Engineer: How can an antibody grip a loop-rich, polar surface studded with arginines? That is the problem posed by this helix-turn-helix type 11 domain-containing protein from Eubacteriales.

The target sequence is: MLEQIRDILLSHNGKRNPITSAEIARKIGIIEDDTHVQTRALILECAQKYKLPLAASNRGYYLISNQQEYDEYMNNLDSRSAGIEERKKIITINFKGGK

The starting Fv is: VH: EVKLEESGGGLVQPGGSMKLSCATSGFDWNDLNVDWVRQSPEKGLEWVAEIESPLLGGATYYAESVKGRFTISRDDSKRRVYLQMNTLRAEDTGIYYCTGRPWDSPYLKYWGQGTLVTVSA VL: DVVMTQTPLSLPVSLGNQASISCRSSQSLLYSNGNNYLHWYLQKPGQSPKLLIYKASNRFSGVPDRFSGSGSGTDFTLKISRVEAEDLGVYFCSQSYEKPITFGSGTKLEIK

Here is the predicted structure of the unmutated complex.
């Protein structure tokens, strides 16, 4: 099963060639409802096992194919991480301020 | 079973404000994209706003006709999405639908029943 | 914005006959991954819209096989092979190739 997912992902190089969780689930014969949680878990396991440079976008998954895509995706992840840290900082200030 | 239920519509004067609420249940909240779509006899179906799933970072997008006046937001603890509508105009009149879709879905998968917003003097 | 043009706007049909609805976009909806980001919705009287066809040709779960979608790029067609009373309502095409998501003006399918 992970080998099937690997072969599917290997045909989706580059940000302009994504594939959705739903499309992958259909190709490997998994029937899920809305979120394809089982399929997403298998995709992440596949990327870890076969060391695939997996990225996610609002159009689905793709393999990072060049430096520009790498930098772009890493910047996106950094921005989301910075936002999480800022939220934690605000929550800490507000909680301590209430005590 | 997934469910979307809109509330907060009603009659409002031009220039007024209104906040719509979308109660969600049965979804995996982390993966849930929510779009607001409105419908009027004059314009048909019109996409209004989107808030991306927390999985993708929760970015917001707006139709040009509402940008600067409307704000989409989410409350993670209540599993609700809101549409704050300010500086309302007659052309904002319509039925407002809350729609839900998975984080990478290209189509509006689940629709609520809609809530009527009437902007009239 | 991508303009979606539906024809006809009104489609009277006898029960059991075929219906065909056209949707044209102002730009190609075919993405580099081979997908057409064109979808069809049905709004039955008194109801909210519901998905029928996604990515031009894929039937959504529970949609009868008498519904079929075809086309690519800028020209798309929805066909109903044998119209039933439950098929009556307004059909919308929609694109999600780029924001804003846009809809056609609708085609009202009604009994002749």

Analyst: Every structure and outcome here is computed, not measured. Numbering is sequential along each chain; H: and L: mark the binder's heavy and light chains, and unprefixed residues are the target's. Each trial is compared with the parent, the best design so far.

Engineer: Do H:Leu55 to Phe and H:Asp104 to Glu favour complex formation?

Analyst: They are predicted to disfavour it. In CDR-H2, H:Phe55 adds packing on Ala56; in CDR-H3, H:Glu104 keeps the Ser21 hydrogen bonds and reaches Ala22's backbone. Contacts with Asp34 and Asn17 disappear elsewhere, but the decline has no clear explanation.

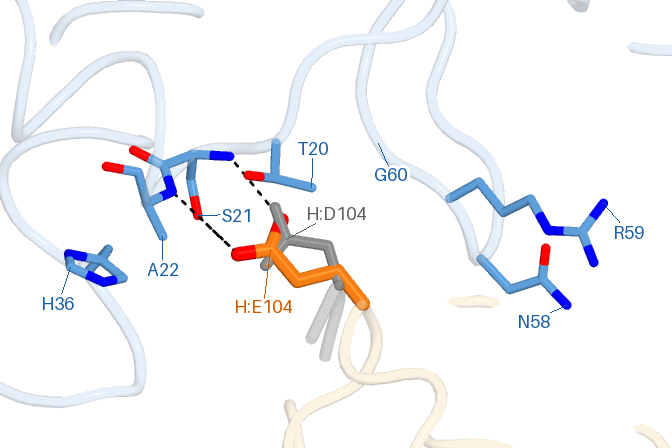
H:Asp104 to Glu beside Thr20, Ser21 and Ala22, with the old side chain gray, the new orange and target residues blue. Here and below, any dashes link polar atoms that lie close in one sampled model; a bond that most other predictions lack is treated as absent in the text.

Engineer: Do H:Lys109 to Tyr and L:Tyr37 to Trp reduce binding?

Analyst: Yes, sharply in the prediction, leaving no reliable pose. The parent's H:Lys109, in CDR-H3, forms a salt bridge with Asp34, while L:Tyr37, in CDR-L1, lies against Arg59. Either larger ring may fit poorly.

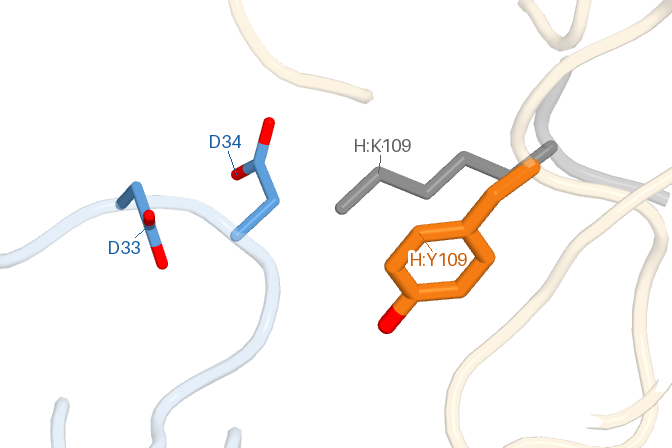
H:Lys109 to Tyr near Asp33 and Asp34.

Engineer: Do H:Gly57 to Phe and L:Asn33 to Lys weaken the hold?

Analyst: Yes, the modelled hold weakens. H:Phe57, in CDR-H2, gains packing on Arg80 and Ile84, but L:Lys33, in CDR-L1, gives up asparagine's contacts with Asn17 and Pro18. A positive charge may be unwelcome near Lys15 and Arg16.

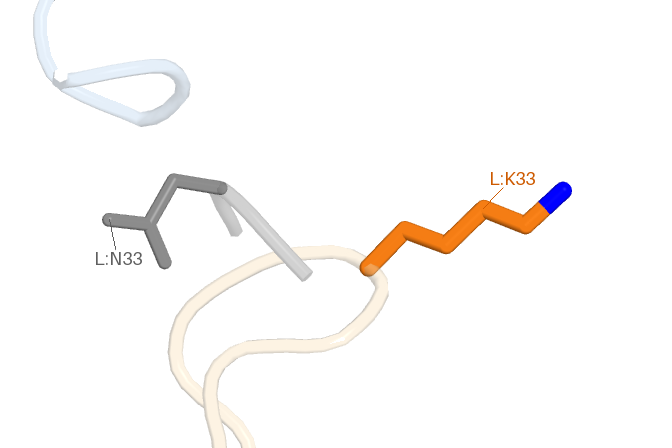
L:Asn33 to Lys, with the old binder laid onto the new pose and no target residue close enough to draw.

Engineer: Say what H:Leu56 to Gln and H:Gly57 to Glu do to the interaction.

Analyst: They loosen it greatly in the prediction, and no dependable pose emerges. H:Leu56 normally rests on Ser57 and Asn58. Losing that nonpolar packing, or glycine's flexibility, could unsettle CDR-H2.

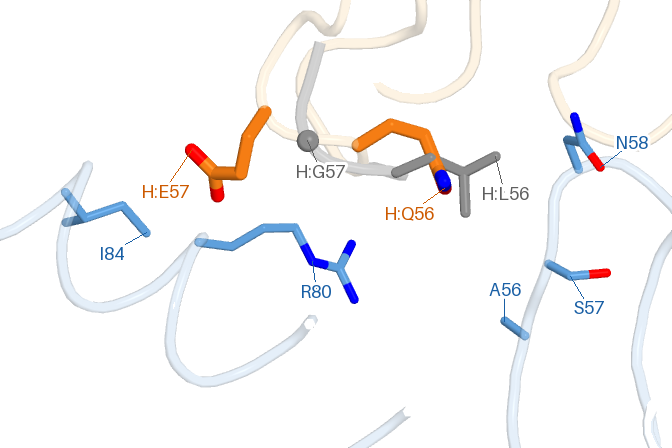
H:Leu56 to Gln and H:Gly57 to Glu on the parent's pose, near Ser57, Asn58 and Arg80.

Engineer: Rate L:Tyr31 to Arg with L:Tyr97 to Phe: helps, hurts or neutral?

Analyst: Predicted to hurt badly, with the docking left uncertain. L:Tyr31, in CDR-L1, packs against Arg16, Pro18 and Arg59, where another arginine probably meets repulsion. L:Tyr97, in CDR-L3, bonds to Arg59 through its backbone, which phenylalanine could in principle do too.

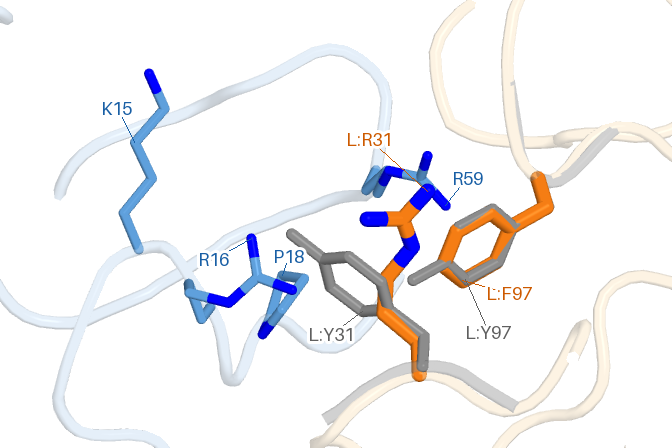
L:Tyr31 to Arg and L:Tyr97 to Phe on the parent's pose, near Arg16, Pro18 and Arg59.

Engineer: Is H:Tyr110 to Leu with L:Tyr31 to Gly a gain or a loss?

Analyst: A large predicted loss, without a credible pose. Leucine cannot make the hydrogen bond from H:Tyr110, in CDR-H3, to Asp34, and glycine offers no ring to lay against the arginines.

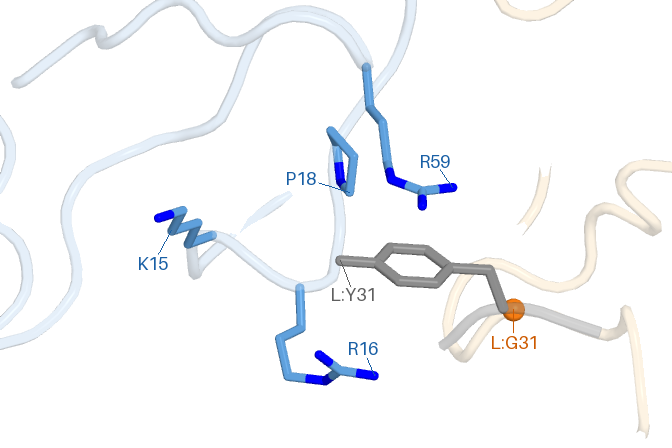
L:Tyr31 to Gly on the parent's pose, near Arg16, Pro18 and Arg59.

Engineer: Do H:Trp103 to Ile and H:Asp104 to His favour the complex?

Analyst: They strongly disfavour it in the prediction, which finds no trustworthy pose. H:Trp103, in CDR-H3, spans Arg40, Ala56 and Tyr61. Isoleucine probably covers too little of that patch, and histidine may not reproduce the carboxylate's bonds to Ser21.

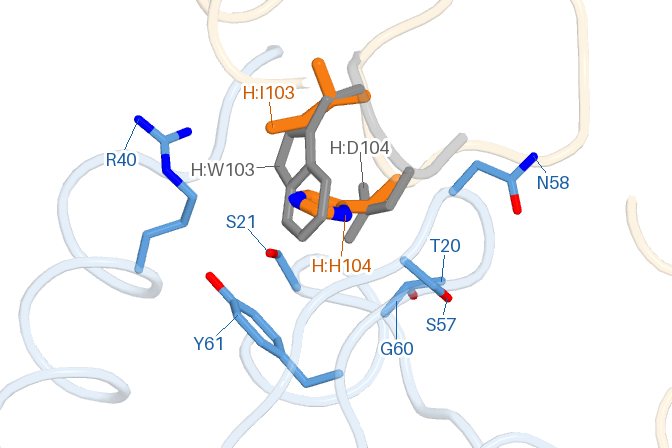
H:Trp103 to Ile and H:Asp104 to His on the parent's pose, near Ser21, Arg40 and Tyr61.

Engineer: Do H:Leu55 to Phe and L:Asn33 to Asp reduce binding?

Analyst: No, predicted binding increases, and this becomes the parent. H:Phe55 keeps the backbone bond to Arg80 and adds packing on Arg40 and Ala56. L:Asp33 stays against Pro18 and bonds backbone to backbone with Arg16. Its charge plausibly suits that basic loop, though neither substitution is isolated.

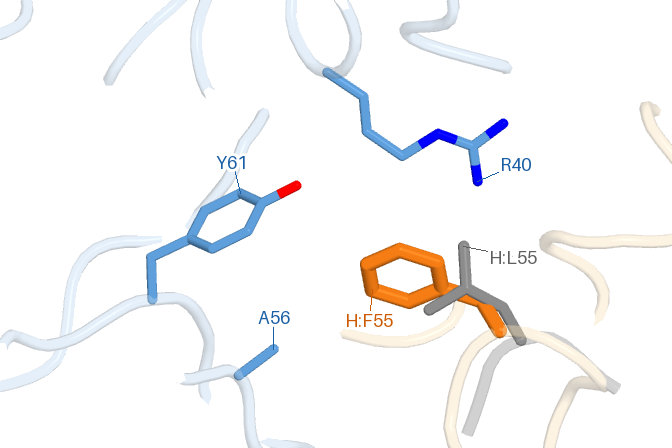
H:Leu55 to Phe beside Arg40, Ala56 and Tyr61.

Engineer: Do H:Asp104 to Glu and L:Tyr97 to Glu weaken the hold?

Analyst: No, the modelled hold is about the same, so the parent stays. H:Glu104 again reaches Ala22. L:Glu97 preserves the Arg59 bond, which uses the binder's backbone and apparently needs no ring.

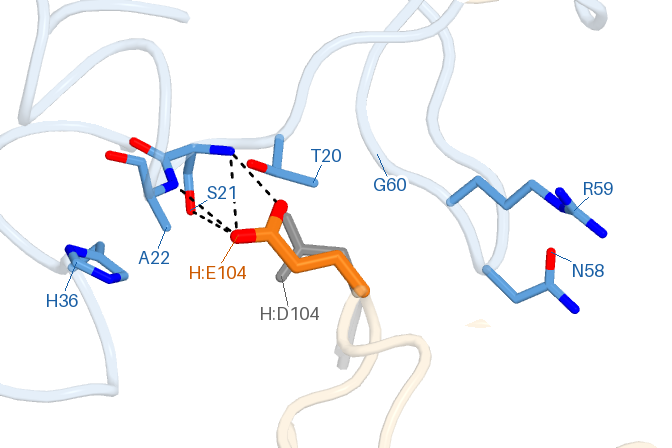
H:Asp104 to Glu beside Thr20, Ser21 and Ala22.

Engineer: Say what H:Trp103 to Gln and H:Tyr110 to His do.

Analyst: They greatly loosen the predicted interaction. H:Gln103 trades packing on Ala56, Gly60 and Tyr61 for a hydrogen bond to Tyr61, seemingly a poor exchange. The shorter H:His110 only grazes Asp34, losing tyrosine's bond.

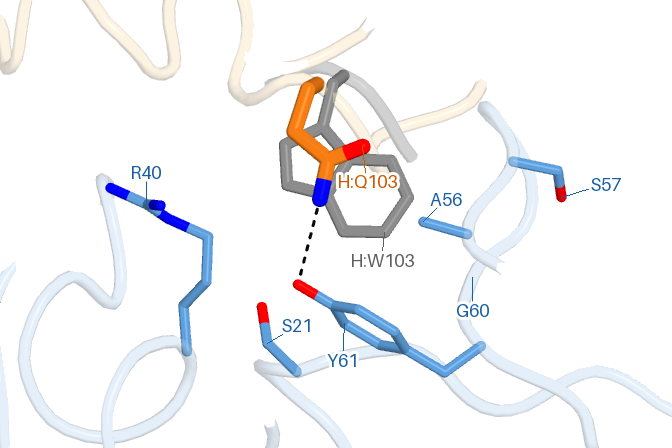
H:Trp103 to Gln near Ala56, Gly60 and Tyr61.

Engineer: Rate H:Trp103 to His with H:Lys109 to Asp.

Analyst: Predicted to hurt. H:His103 also bonds to Tyr61 in place of the broad packing. H:Asp109 loses the salt bridge and brings like charge toward Asp34. A new bridge from H:Asp104 to Arg40 apparently cannot compensate.

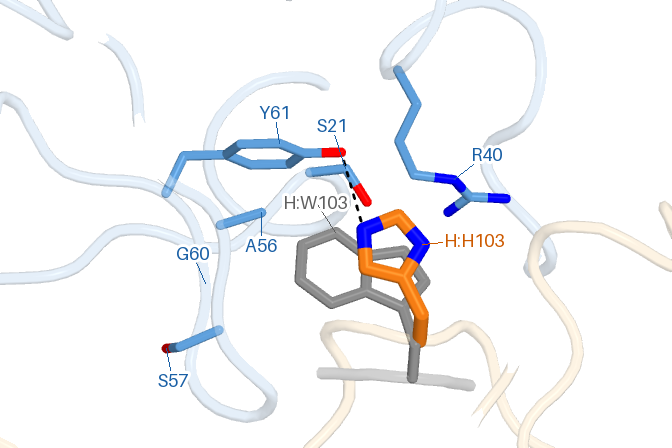
H:Trp103 to His near Ala56, Gly60 and Tyr61.

Engineer: Are H:Arg101 to His, H:Asp104 to Glu and L:Ser32 to Gly together a gain or a loss?

Analyst: A predicted gain, and all carry forward. Position H:101, in CDR-H3, has no lasting target contact either way. H:Glu104 adds the Ala22 bond, while L:Gly32, in CDR-L1, surrenders serine's bonds to Arg16. New hydrogen bonds join H:Leu56 to Asn76, L:Tyr31 to Lys15 and L:Ser96 to Arg59. The loops may settle better, but no single substitution can take the credit.

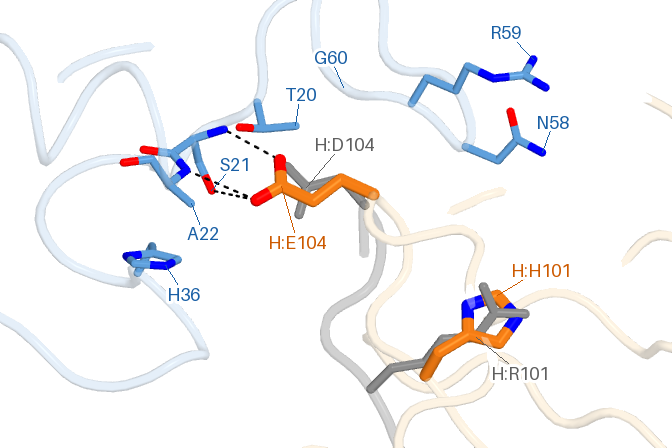
H:Asp104 to Glu and H:Arg101 to His, with Thr20, Ser21 and Ala22.

Engineer: Do H:Asp28 to Thr and H:Lys109 to Ser favour the complex?

Analyst: They are predicted to favour it, giving a new parent. Position H:28, in CDR-H1, merely brushes Thr35 before and after, and H:Ser109 drops the Asp34 salt bridge. The contacts do not explain the gain, but that bridge appears dispensable.

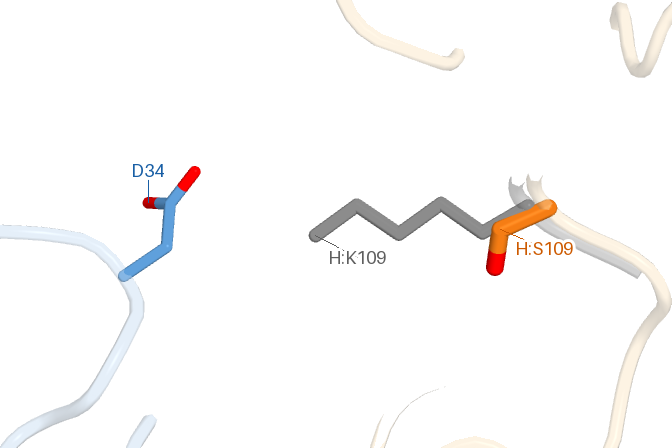
H:Lys109 to Ser near Asp34.

Engineer: Do H:Leu56 to Met and L:Tyr31 to Thr reduce binding?

Analyst: Yes, severely in the prediction, with no convincing pose. Methionine stays nonpolar but lacks leucine's branched shape against Ala56, Ser57 and Asn58. Threonine is probably too short to replace tyrosine's packing and its bond to Lys15.

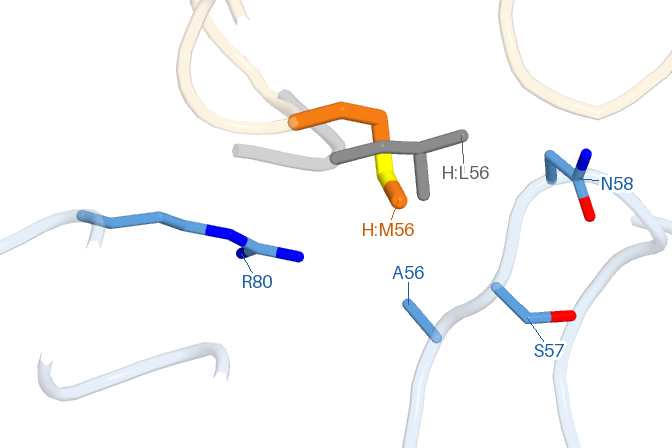
H:Leu56 to Met near Ala56, Ser57 and Asn58.

Engineer: Do H:Gly57 to Asn, H:Ser105 to Gly and L:Gly32 to Leu weaken the hold?

Analyst: Yes, the modelled hold is far weaker. H:Asn57 bonds to Asn76 and Arg80, L:Leu32 packs against Arg16, and H:105, in CDR-H3, still just skims Asn58. However, H:Leu56, L:Tyr31 and L:Asp33 lose hydrogen bonds, suggesting that the new side chains displace their neighbours.

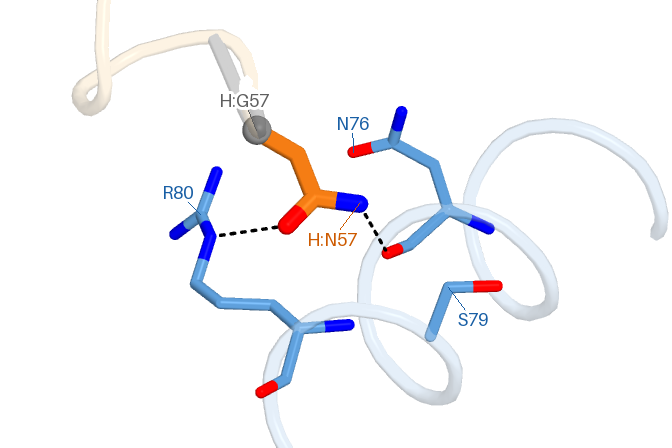
H:Gly57 to Asn beside Asn76, Ser79 and Arg80.

Engineer: Say what H:Gly57 to Asp, L:Tyr31 to Asn and L:Ser96 to Arg do.

Analyst: They greatly loosen the predicted interaction, leaving the pose unresolved. The glycine near Arg80 and the tyrosine ring both go, and L:Arg96, in CDR-L3, puts positive charge where serine's backbone bonds to Arg59. Any of these could be responsible.

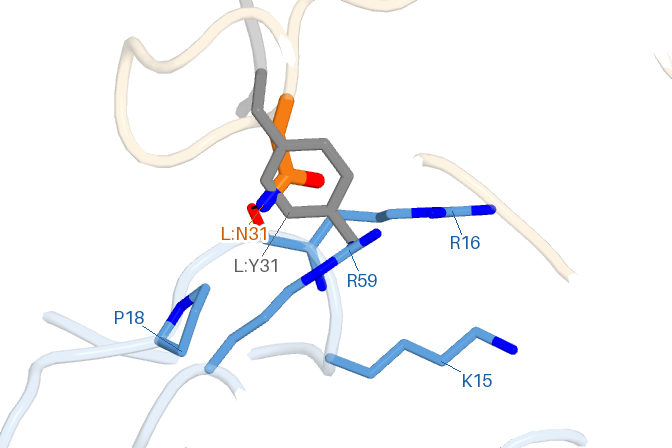
L:Tyr31 to Asn on the parent's pose, near Lys15, Arg16, Pro18 and Arg59.

Engineer: Which design is best overall?

Analyst: The one carrying H:Thr28, H:Phe55, H:His101, H:Glu104, H:Ser109, L:Gly32 and L:Asp33. It is predicted to bind far better than the start, with a confidently modelled interface.

Its sequence is: VH: EVKLEESGGGLVQPGGSMKLSCATSGFTWNDLNVDWVRQSPEKGLEWVAEIESPFLGGATYYAESVKGRFTISRDDSKRRVYLQMNTLRAEDTGIYYCTGHPWESPYLSYWGQGTLVTVSA VL: DVVMTQTPLSLPVSLGNQASISCRSSQSLLYGDGNNYLHWYLQKPGQSPKLLIYKASNRFSGVPDRFSGSGSGTDFTLKISRVEAEDLGVYFCSQSYEKPITFGSGTKLEIK

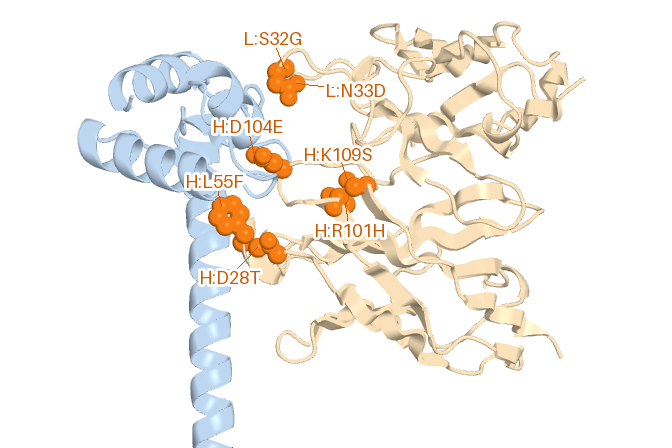
The final complex, with the target pale blue, the binder pale orange and side chains differing from the start as orange spheres.

Engineer: So what does this target want?

Analyst: The predictions favour broad aromatic packing: H:Trp103 across Arg40, Ala56 and Tyr61, and L:Tyr31 against Arg16, Pro18 and Arg59, supported by H:Phe55, H:Leu56 and L:Tyr37. They favour carboxylates at H:104 for Ser21, at H:31 for Arg40 and at L:33 beside the basic loop, with backbone bonds from CDR-L3 to Arg59.

Since substitutions always come in combination, individual lessons remain inferences. They argue against shrinking H:Trp103 or L:Tyr31, replacing H:Leu56 or H:Tyr110, giving H:Gly57 a side chain, and adding positive charge near Arg16 or Arg59. An extra contact alone does not ensure better predicted binding.